The target was the small subunit of acetolactate synthase, the regulatory partner of an enzyme in branched-chain amino acid synthesis. A nanobody was modelled against a site where a positively charged helix leads through a short loop into a strand and the chain's tail.

Target sequence: MKHTLSILLQNESGALMRVAGLFAARHCNIDSLTVAATRDPAVSQLTLVMHGADDTVEQIIKQTRKLVDVIEVSHPATVAP

Starting nanobody: EVQLLESGGGEVQPGGSLRLSCAASGFSVSTYQMSWYRQAPGKQREWVSTIEPSGDTEYAESVKGRFTISRDNAKNTLYLQMSSLRAEDTAVYYCAAFIYIPSRRLWRQYWGQGTLVTVKP

Modelled complex:
């Protein structure tokens, strides 16, 4: 299943690598990663496209929200509680 | 509006205990992922513990076995029970929630203002 994840991320040393590490730990390959500047030079917009089972991707999203550098997360399949 | 208000910080001797509280308003603590973070002087803020809507909990290795995250849904309050405190636990402790915003179709992290815990040598 193809998933697109949008993350607003602090520009801290190692922040991008910490996000990518969650995918590597789950053996989930990123098909594409785009990093774009925002109006705030301390903040970057990440767009990730990946393939994985829905429950594997949901677990990755939960772990991403634990990272101190992550400000916002959006995902088309993310369900409001 | 979303608000998180930490309390319960203070000075404690090594080996002592404290319970931190985080009063939430504008959302239910049972609906979203709730976390504690801490920031020692001159250090980056670090993750401490998380409780999921399911009730599942997770802890940083440095606090595992010493800290317990919990919540009281009736009081809409998140707790962190800290025991066997050490000098390296000295930090400002922050309550955080990742909340879904329907109008923007995204999840956003919200922070409290923090409560100071000092473990005196």
């Amino acid at each position: 299943m193809k998933h697109t994840l949008s993350i607003l991320l602090q520009n801290e040393s190692g922040a991008l690598m910490r996000v990518a590490g969650l995918f590597a730990a789950r053996h989930c390959n990123i098909d594409s990663l785009t990093v774009a500047a925002t109006r705030d030079p301390a903040v970057s917009q990440l767009t990730l496209v990946m393939h994985g089972a829905d429950d594997t991707v949901e677990q990755i999203i939960k772990q991403t929200r634990k990272l101190v550098d992550v400000i916002e997360v959006s995902h088309p399949a993310t369900v409001a509680p | 509006e979303v608000q998180l208000l930490e309390s319960g910080g203070g000075e404690v001797q090594p080996g002592g205990s404290l319970r931190l509280s985080c009063a939430a308003s504008g959302f239910s603590v049972s609906t979203y992922q709730m976390s504690w973070y801490r920031q020692a002087p001159g250090k980056q803020r670090e993750w401490v513990s998380t409780i999921e809507p399911s009730g599942d909990t997770e802890y940083a290795e440095s606090v595992k076995g010493r800290f317990t995250i919990s919540r009281d849904n009736a009081k809409n309050t998140l707790y962190l029970q800290m025991s066997s405190l050490r000098a390296e636990d000295t930090a400002v402790y922050y309550c955080a929630a990742f909340i879904y915003i329907p109008s923007r179709r995204l999840w956003r992290q919200y922070w409290g203002q923090g409560t100071l815990v000092t473990v005196k040598p």

Nothing was tested at the bench, so all structures and effects on binding are a model's predictions. Residues are numbered sequentially along each chain, without an antibody scheme.

At the start, the nanobody's CDR3 loop lay along the target strand from Ile71 to Val73, while CDR1, CDR2 and framework residues met the helix around Lys62 and Lys66. Each design was made from, and compared with, the best one so far, called the reference.

## Design 1: W107Y

W107Y, in CDR3, was predicted to boost binding. Tyrosine kept tryptophan's backbone hydrogen bond with target Val73 and its packing against Arg65 and Thr78, but no longer reached Pro81. Binder Trp111 also gained contact with target Val68, so the smaller ring may have let the loop settle better. This design became the reference.

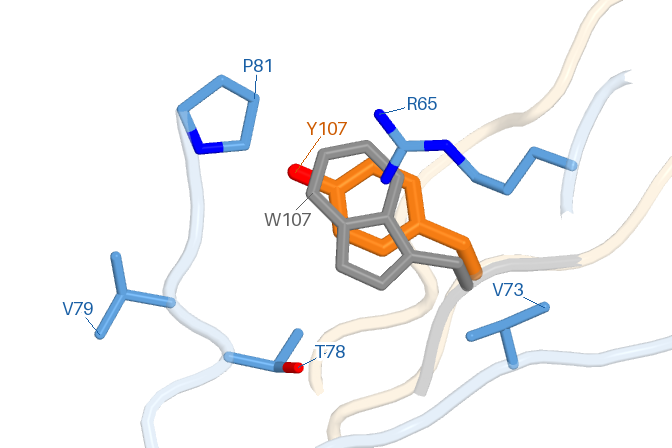
W107Y near target Arg65, Val73, Thr78 and Pro81, with the old side chain gray, the new one orange and target residues blue. Throughout, dashed lines are the polar contacts of just the one model drawn; the text counts only contacts that most of the models share.

## Design 2: T50E/Q109L

T50E/Q109L was predicted to diminish binding sharply. In CDR2, Thr50 had rested against target Lys66, while Gln109 in CDR3 had paired its backbone with target Ile71. The variant could not be placed reliably, and neither mutation can be blamed alone.

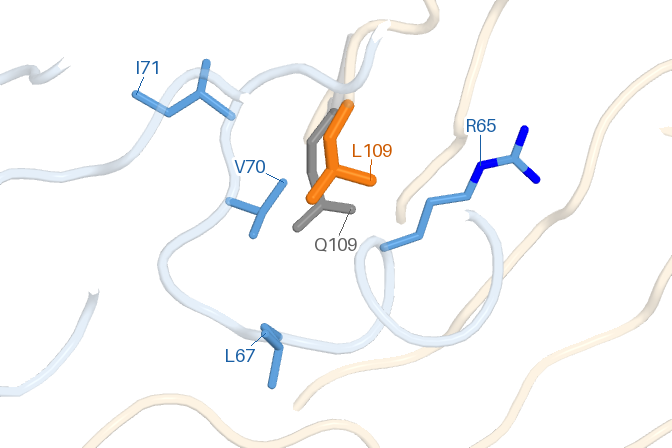
Q109L beside target Arg65, Leu67, Val70 and Ile71.

## Design 3: Q33E/F98Q

With Q33E/F98Q, predicted binding was greatly diminished. Gln33 in CDR1 had only grazed the target helix, whereas Phe98 in CDR3 had covered target Arg65, Val70, Ile71 and Val73. Losing that ring is a plausible cause, but no dependable structure emerged to separate the mutations.

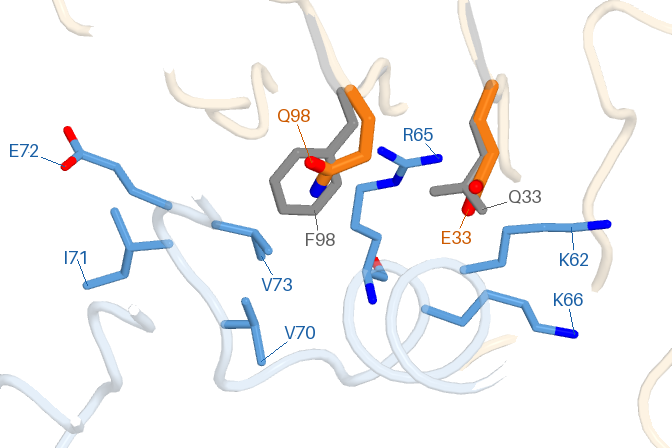
Q33E/F98Q overlaid on the reference pose, near target Lys62, Arg65, Val70 and Val73.

## Design 4: Q33D

Q33D was predicted to diminish binding severely. An acid might seem suited to target Lys62, Arg65 and Lys66, which the glutamine had lightly brushed, yet the nanobody lost any well-defined placement. Those faint contacts do not explain so large an effect.

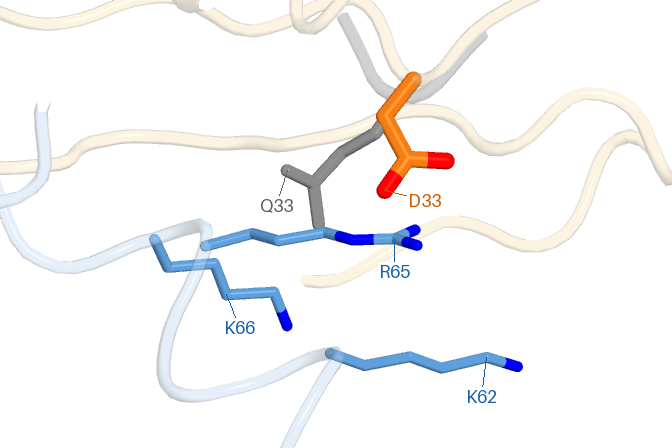
Q33D facing target Lys62, Arg65 and Lys66.

## Design 5: R104S/Y107A

The CDR3 pair R104S/Y107A strongly diminished modelled binding. Binder Arg104 had formed a salt bridge with target Glu72, and Tyr107 had leaned on target Arg65 and Thr78. The short replacements probably supplied neither interaction, although the resulting complex was too uncertain to inspect.

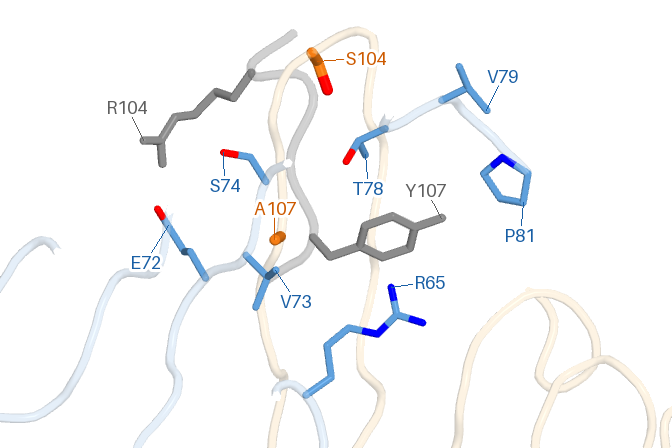
R104S/Y107A overlaid on the reference pose, near target Arg65, Glu72 and Thr78.

## Design 6: Y107K

Y107K was expected to diminish binding by a wide margin. It replaced the ring lying against target Arg65 with a flexible, positively charged chain. Repulsion and lost packing are reasonable inferences, with no trustworthy pose to confirm them.

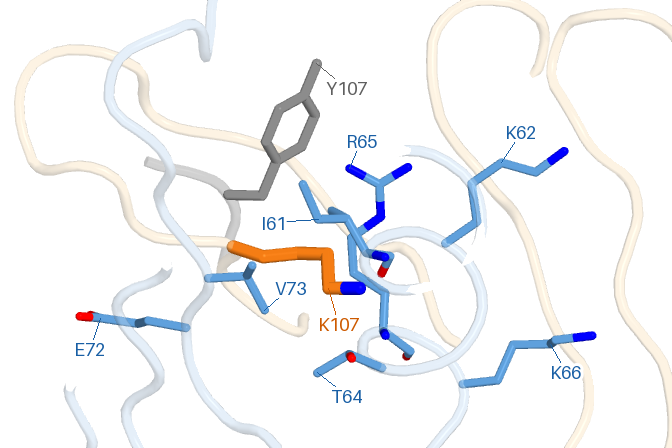
Y107K overlaid on the reference pose, near target Lys62, Arg65 and Val73.

## Design 7: F98Q

On its own, F98Q greatly diminished predicted binding. No clear binding mode remained. Phenylalanine had covered the hydrophobic patch of target Val70, Ile71 and Val73, where a polar amide would probably pack poorly and be costly to bury.

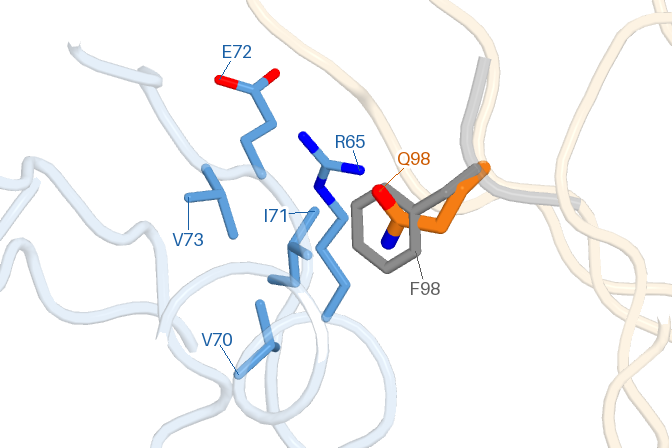
F98Q beside target Arg65, Val70, Ile71 and Val73.

## Design 8: L106N/Q109I

L106N/Q109I was predicted to diminish binding steeply. Both CDR3 positions had lined the target strand, Leu106 touching Glu72 and Ser74, and Gln109 bonding to the Ile71 backbone. The variant's placement was unresolved. As in design 2, a hydrophobic residue at 109 accompanied a large loss, but another mutation again obscured the cause.

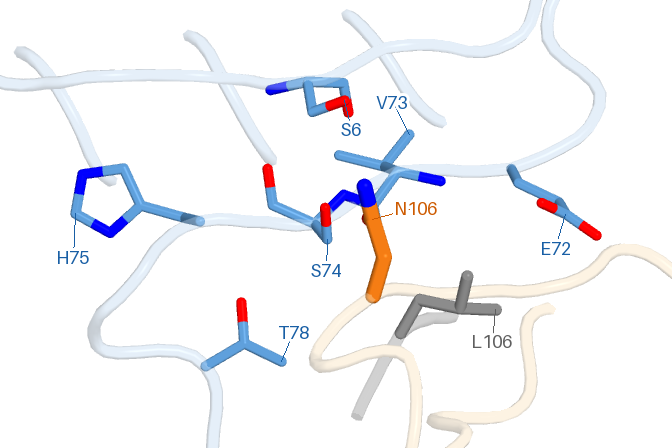
L106N overlaid on the reference pose, near target Glu72 and Ser74.

## Design 9: E52F/Y107E

Together, E52F/Y107E boosted predicted binding. In CDR2, Phe52 lay against target Lys62, as glutamate had. Binder Glu107 kept the backbone bond to target Val73, gave up Thr78, and formed a salt bridge with Arg65 and a hydrogen bond with His75.

Elsewhere, binder Gln33 gained a hydrogen bond to target Arg65, and binder Tyr37 bonded to that residue's backbone. Binder Tyr100 reached target His75, while Thr50 lost touch with target Lys66. Charge pairing at 107 is an attractive explanation, though neither mutation was tried alone. Both were carried into the new reference.

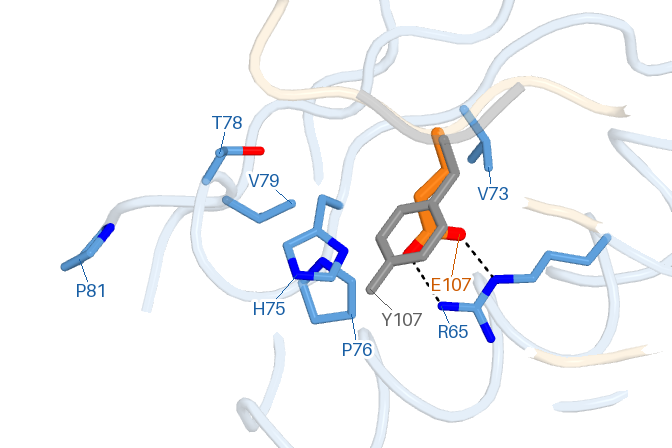
Y107E among target Arg65, Val73, His75 and Thr78.

## Design 10: E107V

E107V was predicted to diminish binding drastically. Valine cannot reproduce glutamate's salt bridge to target Arg65 or its hydrogen bond to His75, and it is probably too short to pack as the earlier aromatic rings did. No convincing complex was found.

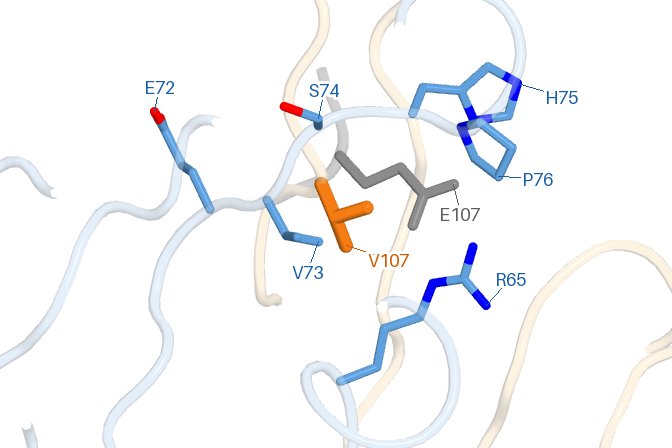
E107V overlaid on the reference pose, near target Arg65, Val73 and His75.

## Design 11: F98D

Computed binding was heavily diminished by F98D. The mutation removed the ring spanning target Arg65 and Val70 through Val73, and left the pose uncertain. A small acid presumably suited this largely nonpolar surface no better than glutamine, and target Glu72 may also have repelled it.

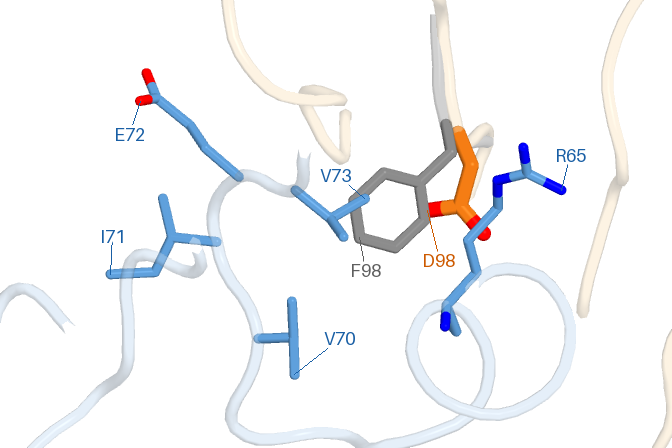
F98D overlaid on the reference pose, near target Val70, Ile71, Glu72 and Val73.

## Design 12: R108Q

R108Q left predicted binding essentially unchanged. This CDR3 position lost its salt bridge with target Glu72 but still rested against that residue. The bridge may have mattered little because binder Arg104 also paired with Glu72. The reference kept Arg108.

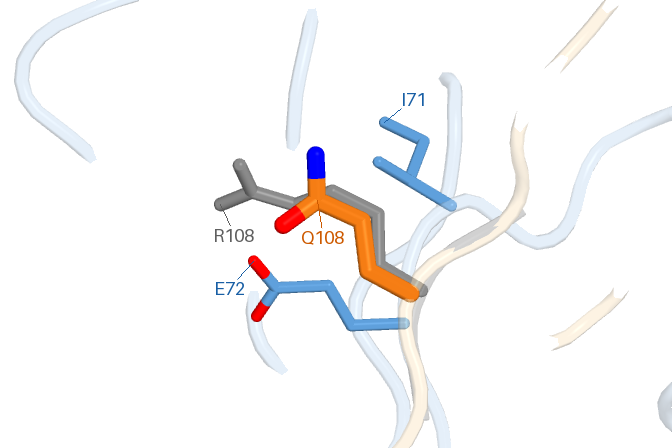
R108Q next to target Ile71 and Glu72.

## Design 13: Q33D/E107Y

Q33D/E107Y was predicted to diminish binding substantially. Binder Asp33 formed a salt bridge with target Arg65 but lost glutamine's hydrogen bond to the Lys62 backbone. Binder Tyr107 returned to target Thr78, giving up the links to Arg65 and His75. Renewed packing against target Ala80 and Pro81 evidently did not compensate, and either mutation could have contributed to the loss.

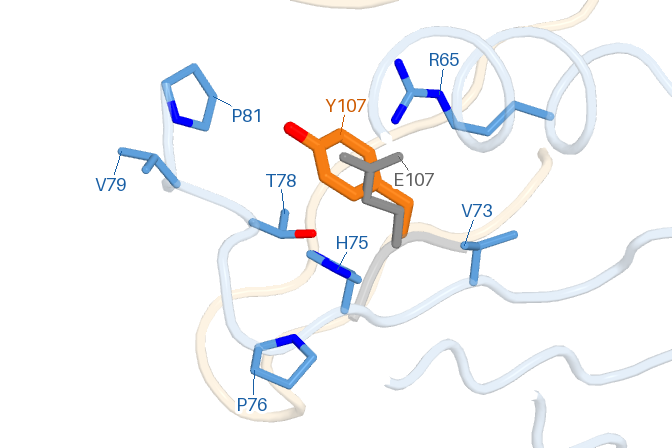
E107Y among target Arg65, Val73, His75 and Thr78.

## Design 14: Q109K

Q109K was predicted to boost binding. Lysine preserved the backbone pairing with target Ile71 and added hydrogen bonds to the backbone of Leu67, Val68 and Val70. Carbonyl oxygens are often left exposed just past the end of a helix, which likely made a good pocket for its positive tip. This design became the reference.

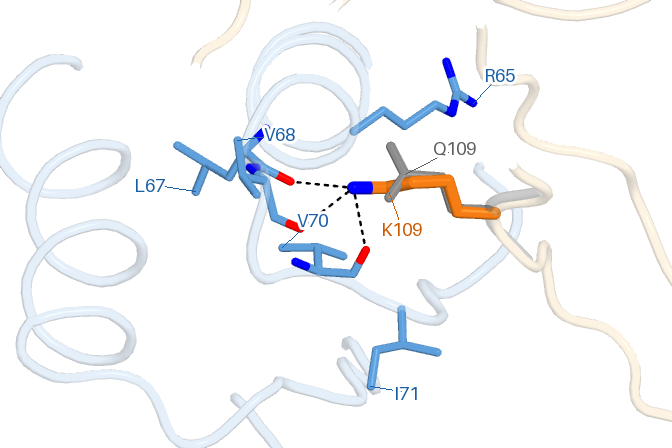
Q109K beside target Leu67, Val68, Val70 and Ile71.

## Design 15: R104K

Predicted binding held about steady with R104K. Lysine made no lasting target contact, so the salt bridge to Glu72 disappeared. Binder Tyr100 gained contact with target Val79, while Glu107 lost its hydrogen bond to target His75. As at 108, an individual bridge to Glu72 seemed dispensable. Arg104 stayed in the reference.

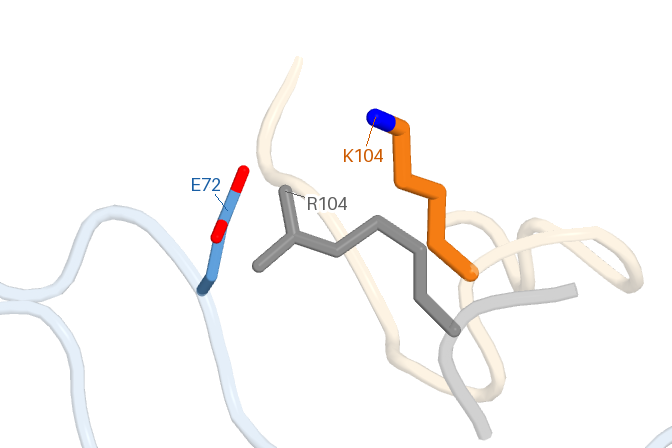
R104K near target Glu72.

## Design 16: Q33E/E58D

Q33E/E58D greatly diminished modelled binding. In CDR2, Asp58 retained the salt bridge with target Lys66. Binder Glu33 paired with target Arg65 but lost the bond to the Lys62 backbone, plausibly because a carboxylate cannot donate a hydrogen bond. Binder Phe98 also slipped off target Val70 and Glu72, and Lys109 lost its bond to target Val68. Each mutation's share remained unclear.

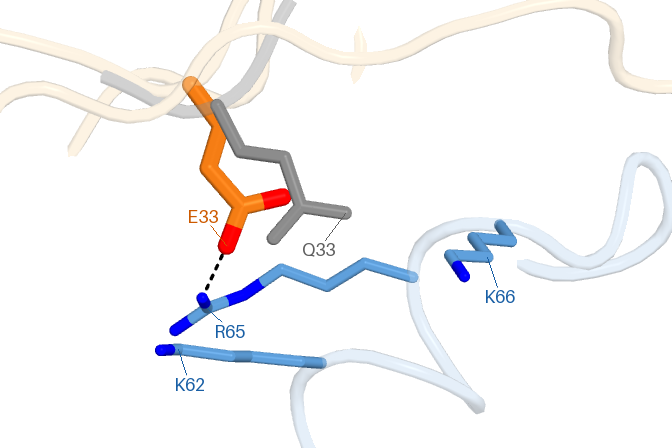
Q33E facing target Lys62, Arg65 and Lys66.

## Design 17: Q33H

Q33H was predicted to diminish binding sharply. Histidine still touched and hydrogen-bonded to target Arg65, and binder Glu58 gained a salt bridge with target Lys62. However, the bond from position 33 to the Lys62 backbone was missing, as in designs 13 and 16. Glutamine's reach and amide donor may both have mattered.

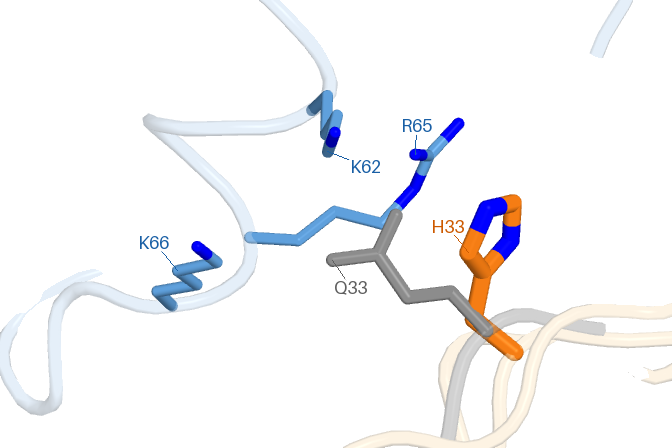
Q33H facing target Lys62, Arg65 and Lys66.

## What the target wants

The best overall was design 14, which carried E52F/W107E/Q109K relative to the start and was predicted to bind far better.

Final nanobody: EVQLLESGGGEVQPGGSLRLSCAASGFSVSTYQMSWYRQAPGKQREWVSTIFPSGDTEYAESVKGRFTISRDNAKNTLYLQMSSLRAEDTAVYYCAAFIYIPSRRLERKYWGQGTLVTVKP

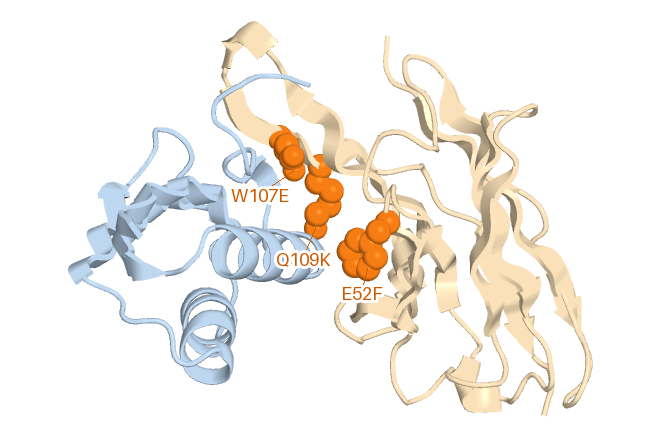
The final complex, with the target pale blue, the binder pale orange and the side chains of E52F/W107E/Q109K as orange spheres.

The predictions favored a CDR3 that paired its backbone with target Ile71 and Val73 and matched its side chains to the surroundings. That meant phenylalanine at 98 over the hydrophobic patch, and lysine at 109 against the loop backbone. At 107, aromatic rings were accommodated, but the best design had glutamate bridging target Arg65 and His75, introduced together with Phe52.

Along the target helix, the predictions favored a neutral glutamine at binder position 33, linking the Lys62 backbone and Arg65. Binder Tyr37, Trp47 and Glu58 surrounded target Lys66, though none was varied alone. Binder Arg104 and Arg108 each tolerated the single substitution tried.

The predictions argued against polar or acidic residues at 98, lysine or valine at 107, and acids or histidine at 33, with less direct evidence against hydrophobic residues at 109. A nearby positive charge on the target was not reason enough to add an acid, especially where it displaced a hydrogen bond to the backbone.